A glutamate on a β-strand sits near the middle of the binding site on this target, immunity protein 35 of a polymorphic toxin system from Hymenobacter. In the starting nanobody, two arginines formed salt bridges with it and a phenylalanine lay against it.

Target sequence: MIPQEHFRKIDDEQLKLVGALEGYCPVQAEGTVNAYPFYFRARWKEWAFSIAETSLMDAVDMQSFEGGEAYGFLVSGSVPGKYDASWMDYDVAEAIIKDCCRQYHQLRSA

Starting nanobody: QVQLQESGGGLVQAGGSLRLSCAASGSVDYGHRNGWYRQAPGKLRELVAAIFGYDLPFYADSVKGRFTISRDNAKNTVYLQMNSLKAEDTAVYYCNAREYGYDDRIKYWGQGTQVTVSS

Backbone model:
């Protein structure tokens, strides 16, 4: 199966989100949320979303570093058992990214 | 295999400017996740600037408004223009690249270029 979409810009002023989805195996996105770098990855049966609030830790590395959540914001989730997240539909990925951004803003505004 | 080579470092007076270059060699499609890092003596390495897909830049707070990252995909080269340099910018500057579409934890590092800002 050949995906129709290989690259998608994301620009959401209300979420202060600017970035792009790119590729498959894994589906990845990078950019900024409120001027902090973020990284999204969907692979196999899960996805992860991180925002690095310090220059001492890459958002990518937060997802595999023990205790990485202390450097900003980190959340992950699962996908249904018959789907491979490595081929996640970009509409689904964008929705997840925006939900993660909403969670982040709620946590930082409280 | 990707090899990265930094150039453009040196000694500069405070308030001056330098332009760093990071040239990639080898046939790779890995360049859209580039970053510049620096490490001063006795300090941890820190991210200074990054350039993401469609040339979206990011800057650490300490360099915003003074540094500019850019990319020339035709030359496989990433640049860091450093203006209004301060003594605190003194460090070894490293560029890196991350592998696209494969293991996202694989990073390639240059050997570094010294930037020294004198008062």
């Amino acid at each position: 199966m050949i995906p129709q979409e290989h690259f998608r810009k994301i620009d959401d002023e209300q979420l202060k989100l600017v970035g792009a989805l790119e590729g498959y195996c894994p589906v990845q996105a990078e950019g900024t949320v409120n001027a902090y770098p973020f990284y999204f990855r969907a692979r196999w049966k899960e996805w992860a979303f991180s925002i690095a609030e310090t220059s001492l830790m890459d958002a990518v590395d937060m997802q595999s570093f023990e205790g990485g959540e202390a450097y900003g914001f980190l959340v992950s989730g699962s996908v249904p058992g018959k789907y491979d997240a490595s081929w996640m539909d970009y509409d689904v990925a964008e929705a997840i990214i925006k939900d993660c951004c909403r969670q982040y803003h709620q946590l930082r505004s409280a | 295999q990707v090899q990265l080579q930094e150039s453009g470092g040196g000694l500069v007076q405070a308030g001056g400017s330098l332009r760093l270059s990071c040239a990639a060699s080898g046939s790779v499609d890995y360049g859209h996740r580039n970053g510049w890092y620096r490490q001063a003596p006795g300090k941890l390495r820190e991210l200074v600037a990054a350039i993401f897909g469609y040339d979206l830049p990011f800057y650490a707070d300490s360099v915003k408004g003074r540094f500019t990252i850019s990319r020339d995909n035709a030359k496989n080269t990433v640049y860091l223009q450093m203006n209004s340099l301060k003594a605190e910018d003194t460090a070894v500057y490293y560029c890196n690249a991350r592998e696209y579409g494969y293991d996202d934890r694989i990073k390639y590092w240059g050997q570094g270029t010294q930037v020294t800002v004198s008062s």

All structures and binding effects here were predicted by a model, not measured. Numbering is sequential along each chain, with no antibody scheme. Each mutant was built on and compared with the best design so far, and its substitutions were dropped unless stated otherwise.

H32F/L56S changed His32 in CDR1, which grazed target Glu22, and Leu56 in CDR2, which rested on target Val18. The mutant's predicted affinity was far lower than that of the starting design. Neither new residue held a steady contact, and binder Tyr54 lost target Lys9 and Gly19, suggesting that CDR2 had loosened.

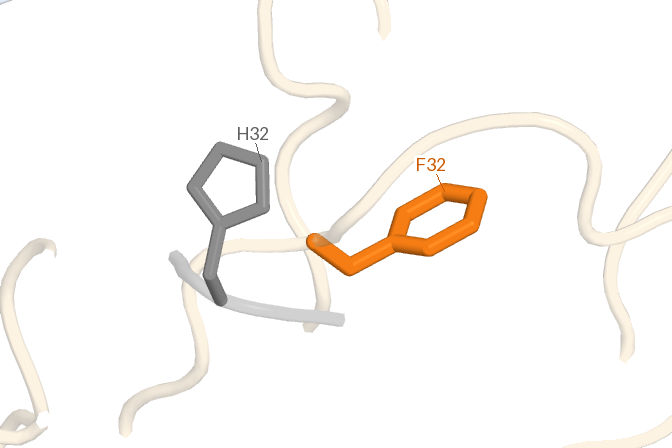
H32F, with the old binder overlaid on the new pose and no target residue near enough to draw; close-ups show old side chains gray, new ones orange and target residues blue. Throughout, dashed lines are the polar contacts of just the one model drawn; only those that persist from model to model count as bonds in the text.

H32N/G101T altered His32 and CDR3's Gly101, which brushed target Cys25, Pro26 and Gln28. The model expected binding to fall. Both replacements stayed marginal, while binder Tyr100 shifted from target Glu22 to Gln28. A branched threonine may have constrained the loop.

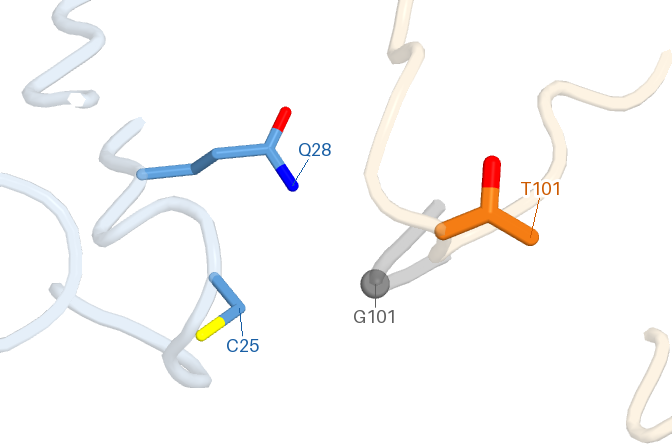
G101T beside target Cys25 and Gln28.

Y54W/Y102I replaced Tyr54, which lay on target Phe7, Lys9, Gly19 and Ala20 and hydrogen-bonded to the Gly19 backbone, and CDR3's Tyr102, which skimmed target Cys25, Pro26 and Arg43. With both in place, predicted binding fell. Ile102 gained a backbone hydrogen bond to target Arg43, but Trp54 lost Lys9 and the bond to Gly19. Binder Arg98 also lost its salt bridge to target Glu30, which may have mattered.

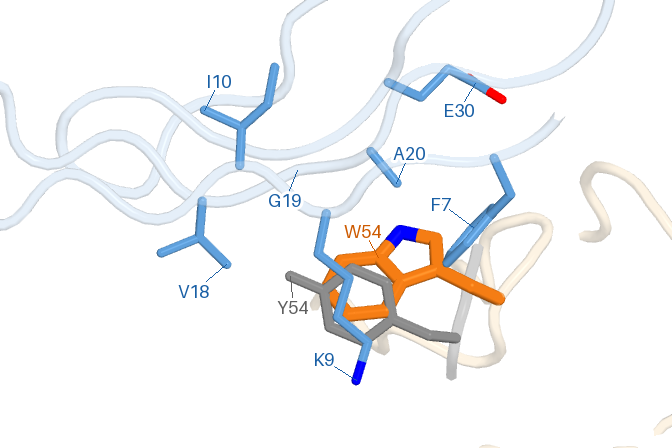
Y54W with target Phe7, Lys9, Gly19 and Ala20.

F52L/R105V changed CDR2's Phe52, set against target Glu30 and Gly31, and CDR3's Arg105, which just reached target Ser64. The pair seemed unfavorable to predicted binding. Val105 met target Val60, but Leu52 kept only Gly31, and binder Tyr54 left Gly19. The new hydrophobic contact apparently did not offset a looser CDR2.

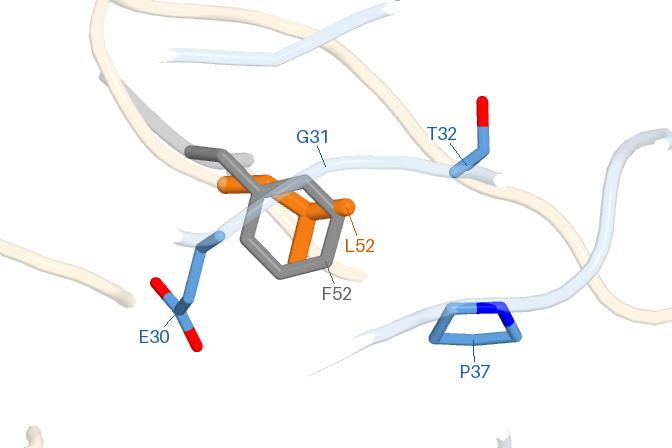
F52L near target Glu30 and Gly31.

Y54N/L56N put small amides in place of the tyrosine by target Phe7 and the leucine on target Val18. If both were introduced, the model indicated, binding would stay about the same. Asn54 touched only target Lys9, while Asn56 kept Val18 and hydrogen-bonded to target Thr32, perhaps compensating for the missing ring.

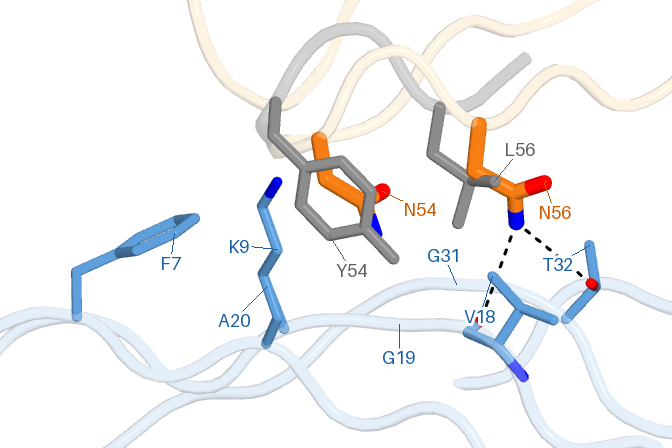
Y54N/L56N with target Phe7, Lys9, Val18 and Thr32.

L56W/R98N replaced the leucine on target Val18 and CDR3's Arg98, which paired with target Glu30 and lay against Val60. Computed affinity was far lower. No reliable pose emerged, so added bulk and lost charge both remained possible causes.

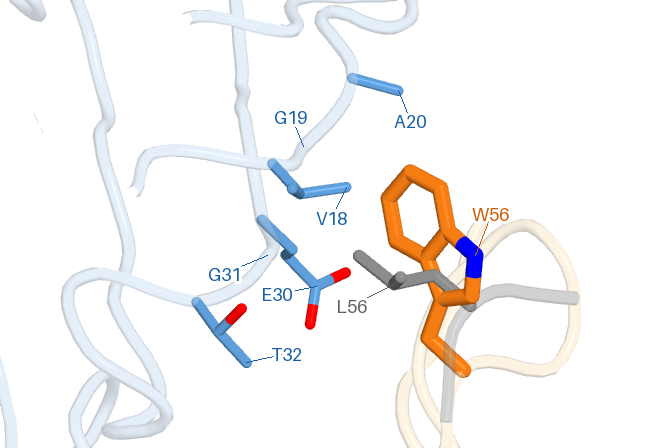
L56W near target Val18, Gly19 and Thr32.

F58L/D104E changed CDR2's Phe58, which covered target Thr32 and Pro37, and CDR3's Asp104, which hydrogen-bonded to target Tyr39 and formed salt bridges with Arg41 and Arg43. The model expected binding to fall steeply. Leu58 kept only Thr32, and Glu104 traded all its polar partners for target Val60. The extra methylene probably misplaced the carboxylate despite preserving its charge.

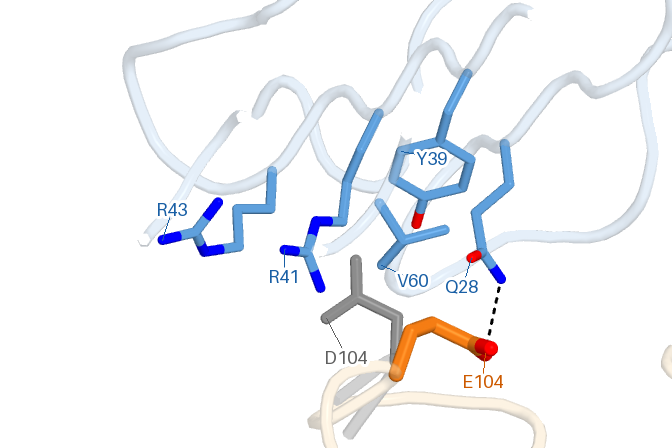
D104E with target Tyr39, Arg41, Arg43 and Val60.

R33H/L56F altered CDR1's Arg33, the other salt-bridge partner of target Glu30, and the leucine on target Val18. With these in place, predicted binding dropped sharply. The pose was too uncertain to interpret, though a short, mostly neutral histidine would be a poor stand-in for arginine.

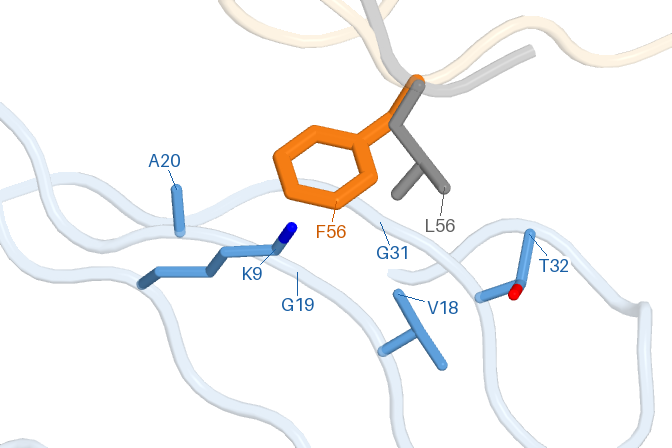
L56F near target Lys9, Val18 and Gly19.

L56F/G101S changed the same leucine and the glycine bordering target Cys25. The combination appeared highly unfavorable to predicted binding. Again the model could not settle on a pose, adding to the suspicion that a ring fitted badly at binder position 56.

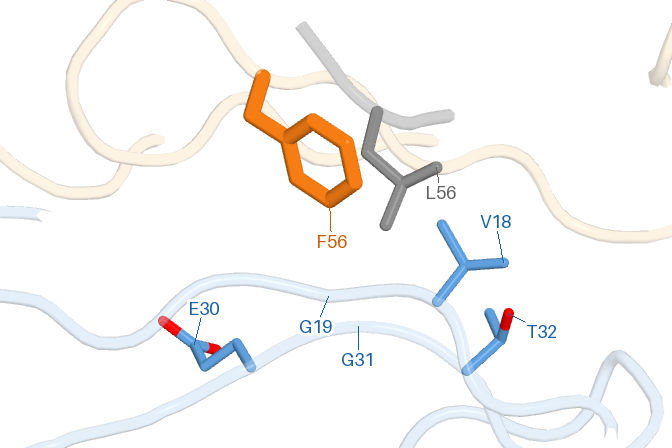
L56F beside target Val18, Gly31 and Thr32.

F52L/L56I placed aliphatic substitutions at the CDR2 contacts with target Glu30, Gly31 and Val18. Once they were introduced, binding was predicted to stay about level. Leu52 added target Pro37 and Ile56 added Gly19, while binder Tyr54 lost Lys9 and Gly19. Gains and losses may have cancelled.

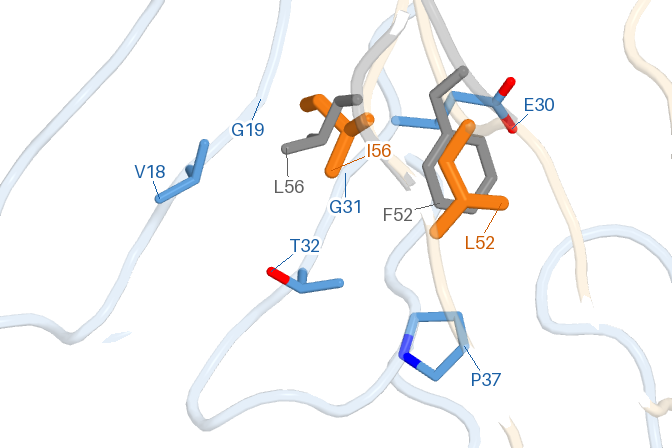
F52L/L56I with target Val18, Gly19, Glu30, Gly31 and Pro37.

L56F/R105A changed the leucine on target Val18 and the arginine at the edge of target Ser64. The mutant's modelled affinity was far lower. Phe56 still reached Val18 and Ala105 held nothing, but binder Tyr54 lost target Gly19 and framework Leu47 stopped resting on target Ser55. The larger ring may have displaced its neighbors.

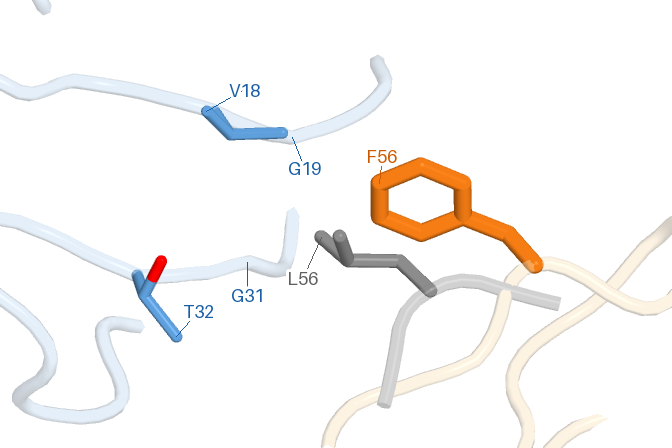
L56F with target Val18, Gly19 and Thr32.

L56Q/G101A again altered the residues beside target Val18 and Cys25. The model expected binding to weaken. Gln56 kept Val18 and Ala101 only grazed Cys25, while binder Tyr54 lost its hydrogen bond and Phe58 left target Thr32. Unlike the earlier asparagine, glutamine made no hydrogen bond that might compensate.

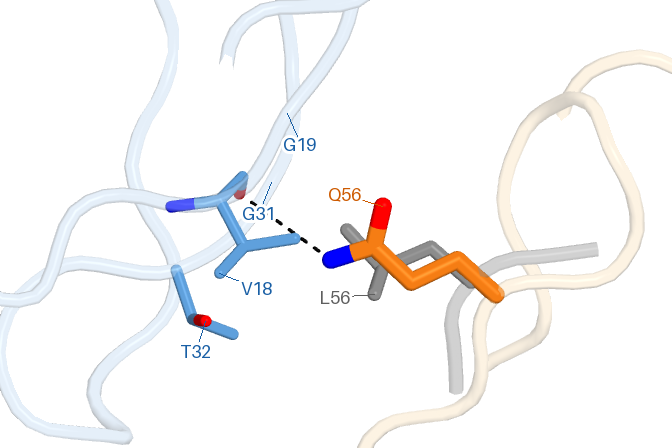
L56Q beside target Val18 and Thr32.

F52L/Y54M removed the CDR2 rings lying on target Glu30 and Phe7. With this pair, predicted binding declined. Leu52 kept its contacts, but Met54 left the Phe7 patch and merely brushed target Glu22. Binder Arg98 swapped target Glu30 for Asp58 and Asp61, suggesting a shifted interface.

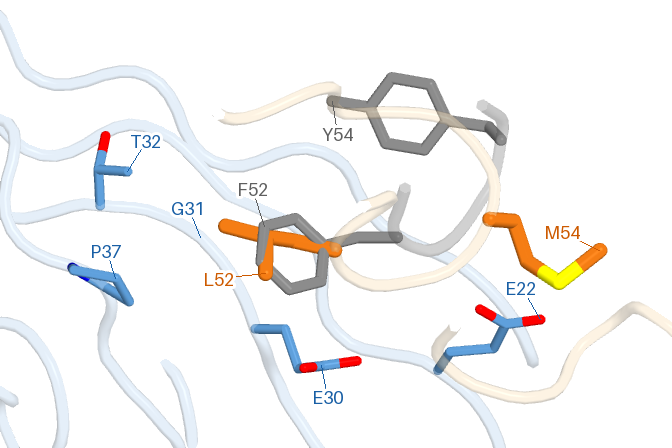
F52L/Y54M, with the old binder overlaid on the new pose, near target Glu22, Glu30 and Gly31.

R33I/Y54F removed a charge paired with target Glu30 and the hydroxyl of the tyrosine bonded to target Gly19. This seemed strongly unfavorable to predicted binding. Ile33 made no lasting contact, and Phe54 lay on target Phe7 and Glu22. Losing the arginine was a plausible cause, though it was not changed alone.

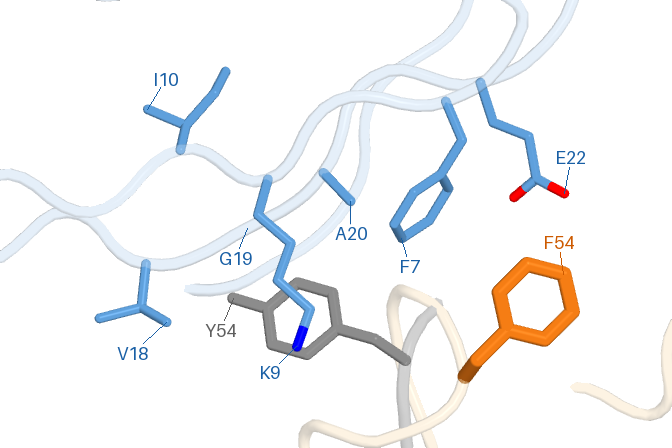
Y54F with target Phe7, Gly19 and Glu22.

Y54F/Y100S changed the same tyrosine and CDR3's Tyr100, which lay on target Glu22 and Gly23 and hydrogen-bonded to the Gly23 backbone. With both introduced, binding was predicted to improve greatly, and this mutant became the best design so far. Phe54 settled on target Phe7, Arg8, Lys9 and Ala20, and binder His32 gained a hydrogen bond to target Glu22. Ser100 had no steady partner, so a better-seated ring at 54 was the likelier explanation, although neither substitution was isolated.

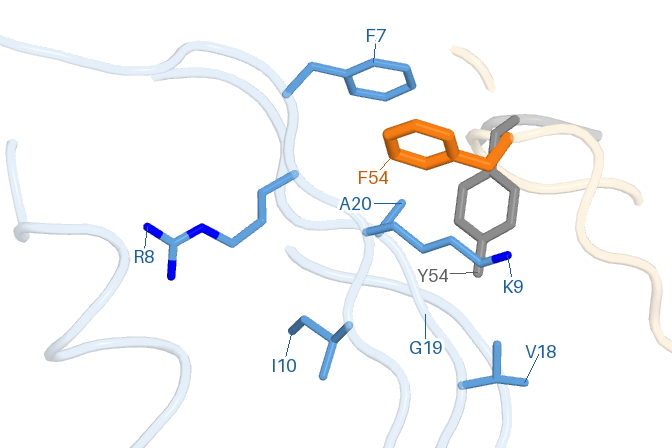
Y54F with target Phe7, Arg8, Lys9 and Ala20.

L56I/S100Y changed Leu56, now on target Val18 and Gly19, and returned the unengaged Ser100 to tyrosine. Predicted affinity was higher, and both substitutions were carried forward. Ile56 kept the same partners. Tyr100 lay on target Glu22, Gly23 and Gln28 and hydrogen-bonded to the Glu22 and Tyr24 backbones, which may account for the gain.

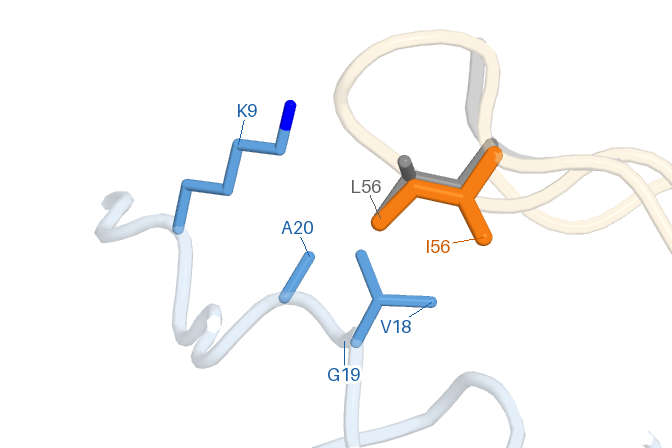
L56I beside target Val18 and Gly19.

Y100H/Y102L replaced that tyrosine and Tyr102, which by then lay on target Cys25 and Trp44 and hydrogen-bonded to Arg43, Trp44 and Ser86. The model expected binding to hold. His100 hydrogen-bonded to target Gln28 and the Glu22 backbone, while Leu102 kept only the backbone bond to Arg43. The contacts did not explain why these losses cost so little.

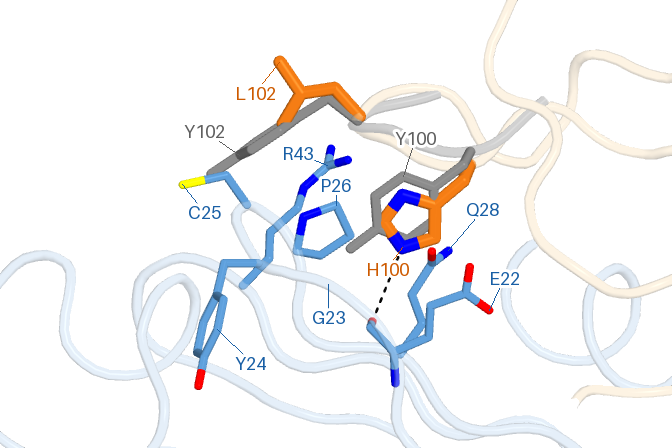
Y100H/Y102L with target Glu22, Gly23, Cys25, Gln28 and Arg43.

F52N/R98G changed the phenylalanine on target Glu30 and Gly31 and the arginine on Glu30 and Val60. With these in place, predicted binding fell steeply. Neither new residue kept a steady contact and the nanobody adopted a different pose, probably because two supports around Glu30 went at once.

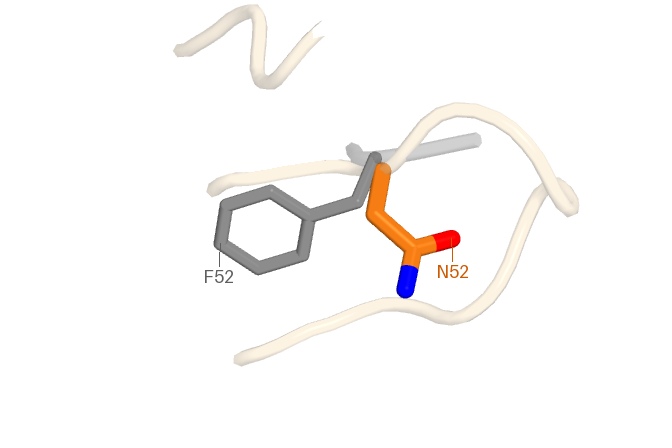
F52N, with the old binder overlaid on the new pose and no target residue near enough to draw.

The best design overall came from L56I/S100Y and differed from the start only by Y54F/L56I. Its predicted binding was far better, and its interface was modelled with confidence.

Final nanobody: QVQLQESGGGLVQAGGSLRLSCAASGSVDYGHRNGWYRQAPGKLRELVAAIFGFDIPFYADSVKGRFTISRDNAKNTVYLQMNSLKAEDTAVYYCNAREYGYDDRIKYWGQGTQVTVSS

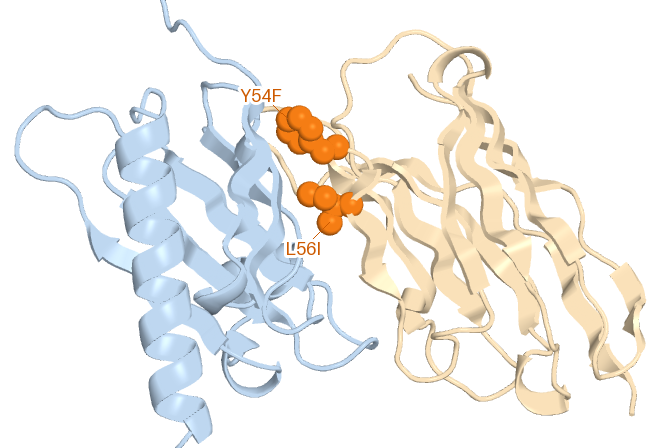
The final complex, with the target pale blue, the binder pale orange and side chains that differ from the start as orange spheres.

Although substitutions were always tested in pairs, the predictions favored arginines at binder positions 33 and 98 around target Glu30, with a hydrophobic residue at 52. They favored phenylalanine at 54 on the target's Phe7 patch, leucine or isoleucine at 56 on Val18, and phenylalanine at 58 over Pro37. In CDR3 they favored a hydrogen-bonding ring at 100 by target Glu22 and a short aspartate at 104 for Tyr39 and Arg41. Binder Lys107 and framework Tyr37, Glu46 and Leu47, never varied, held the target's stretch from Ser55 to Asp61. The changes to avoid, each seen only in mutants predicted to bind worse, were an aromatic ring at 56, replacement of Gly101, lengthening of Asp104, and loss of Arg33 or Arg98.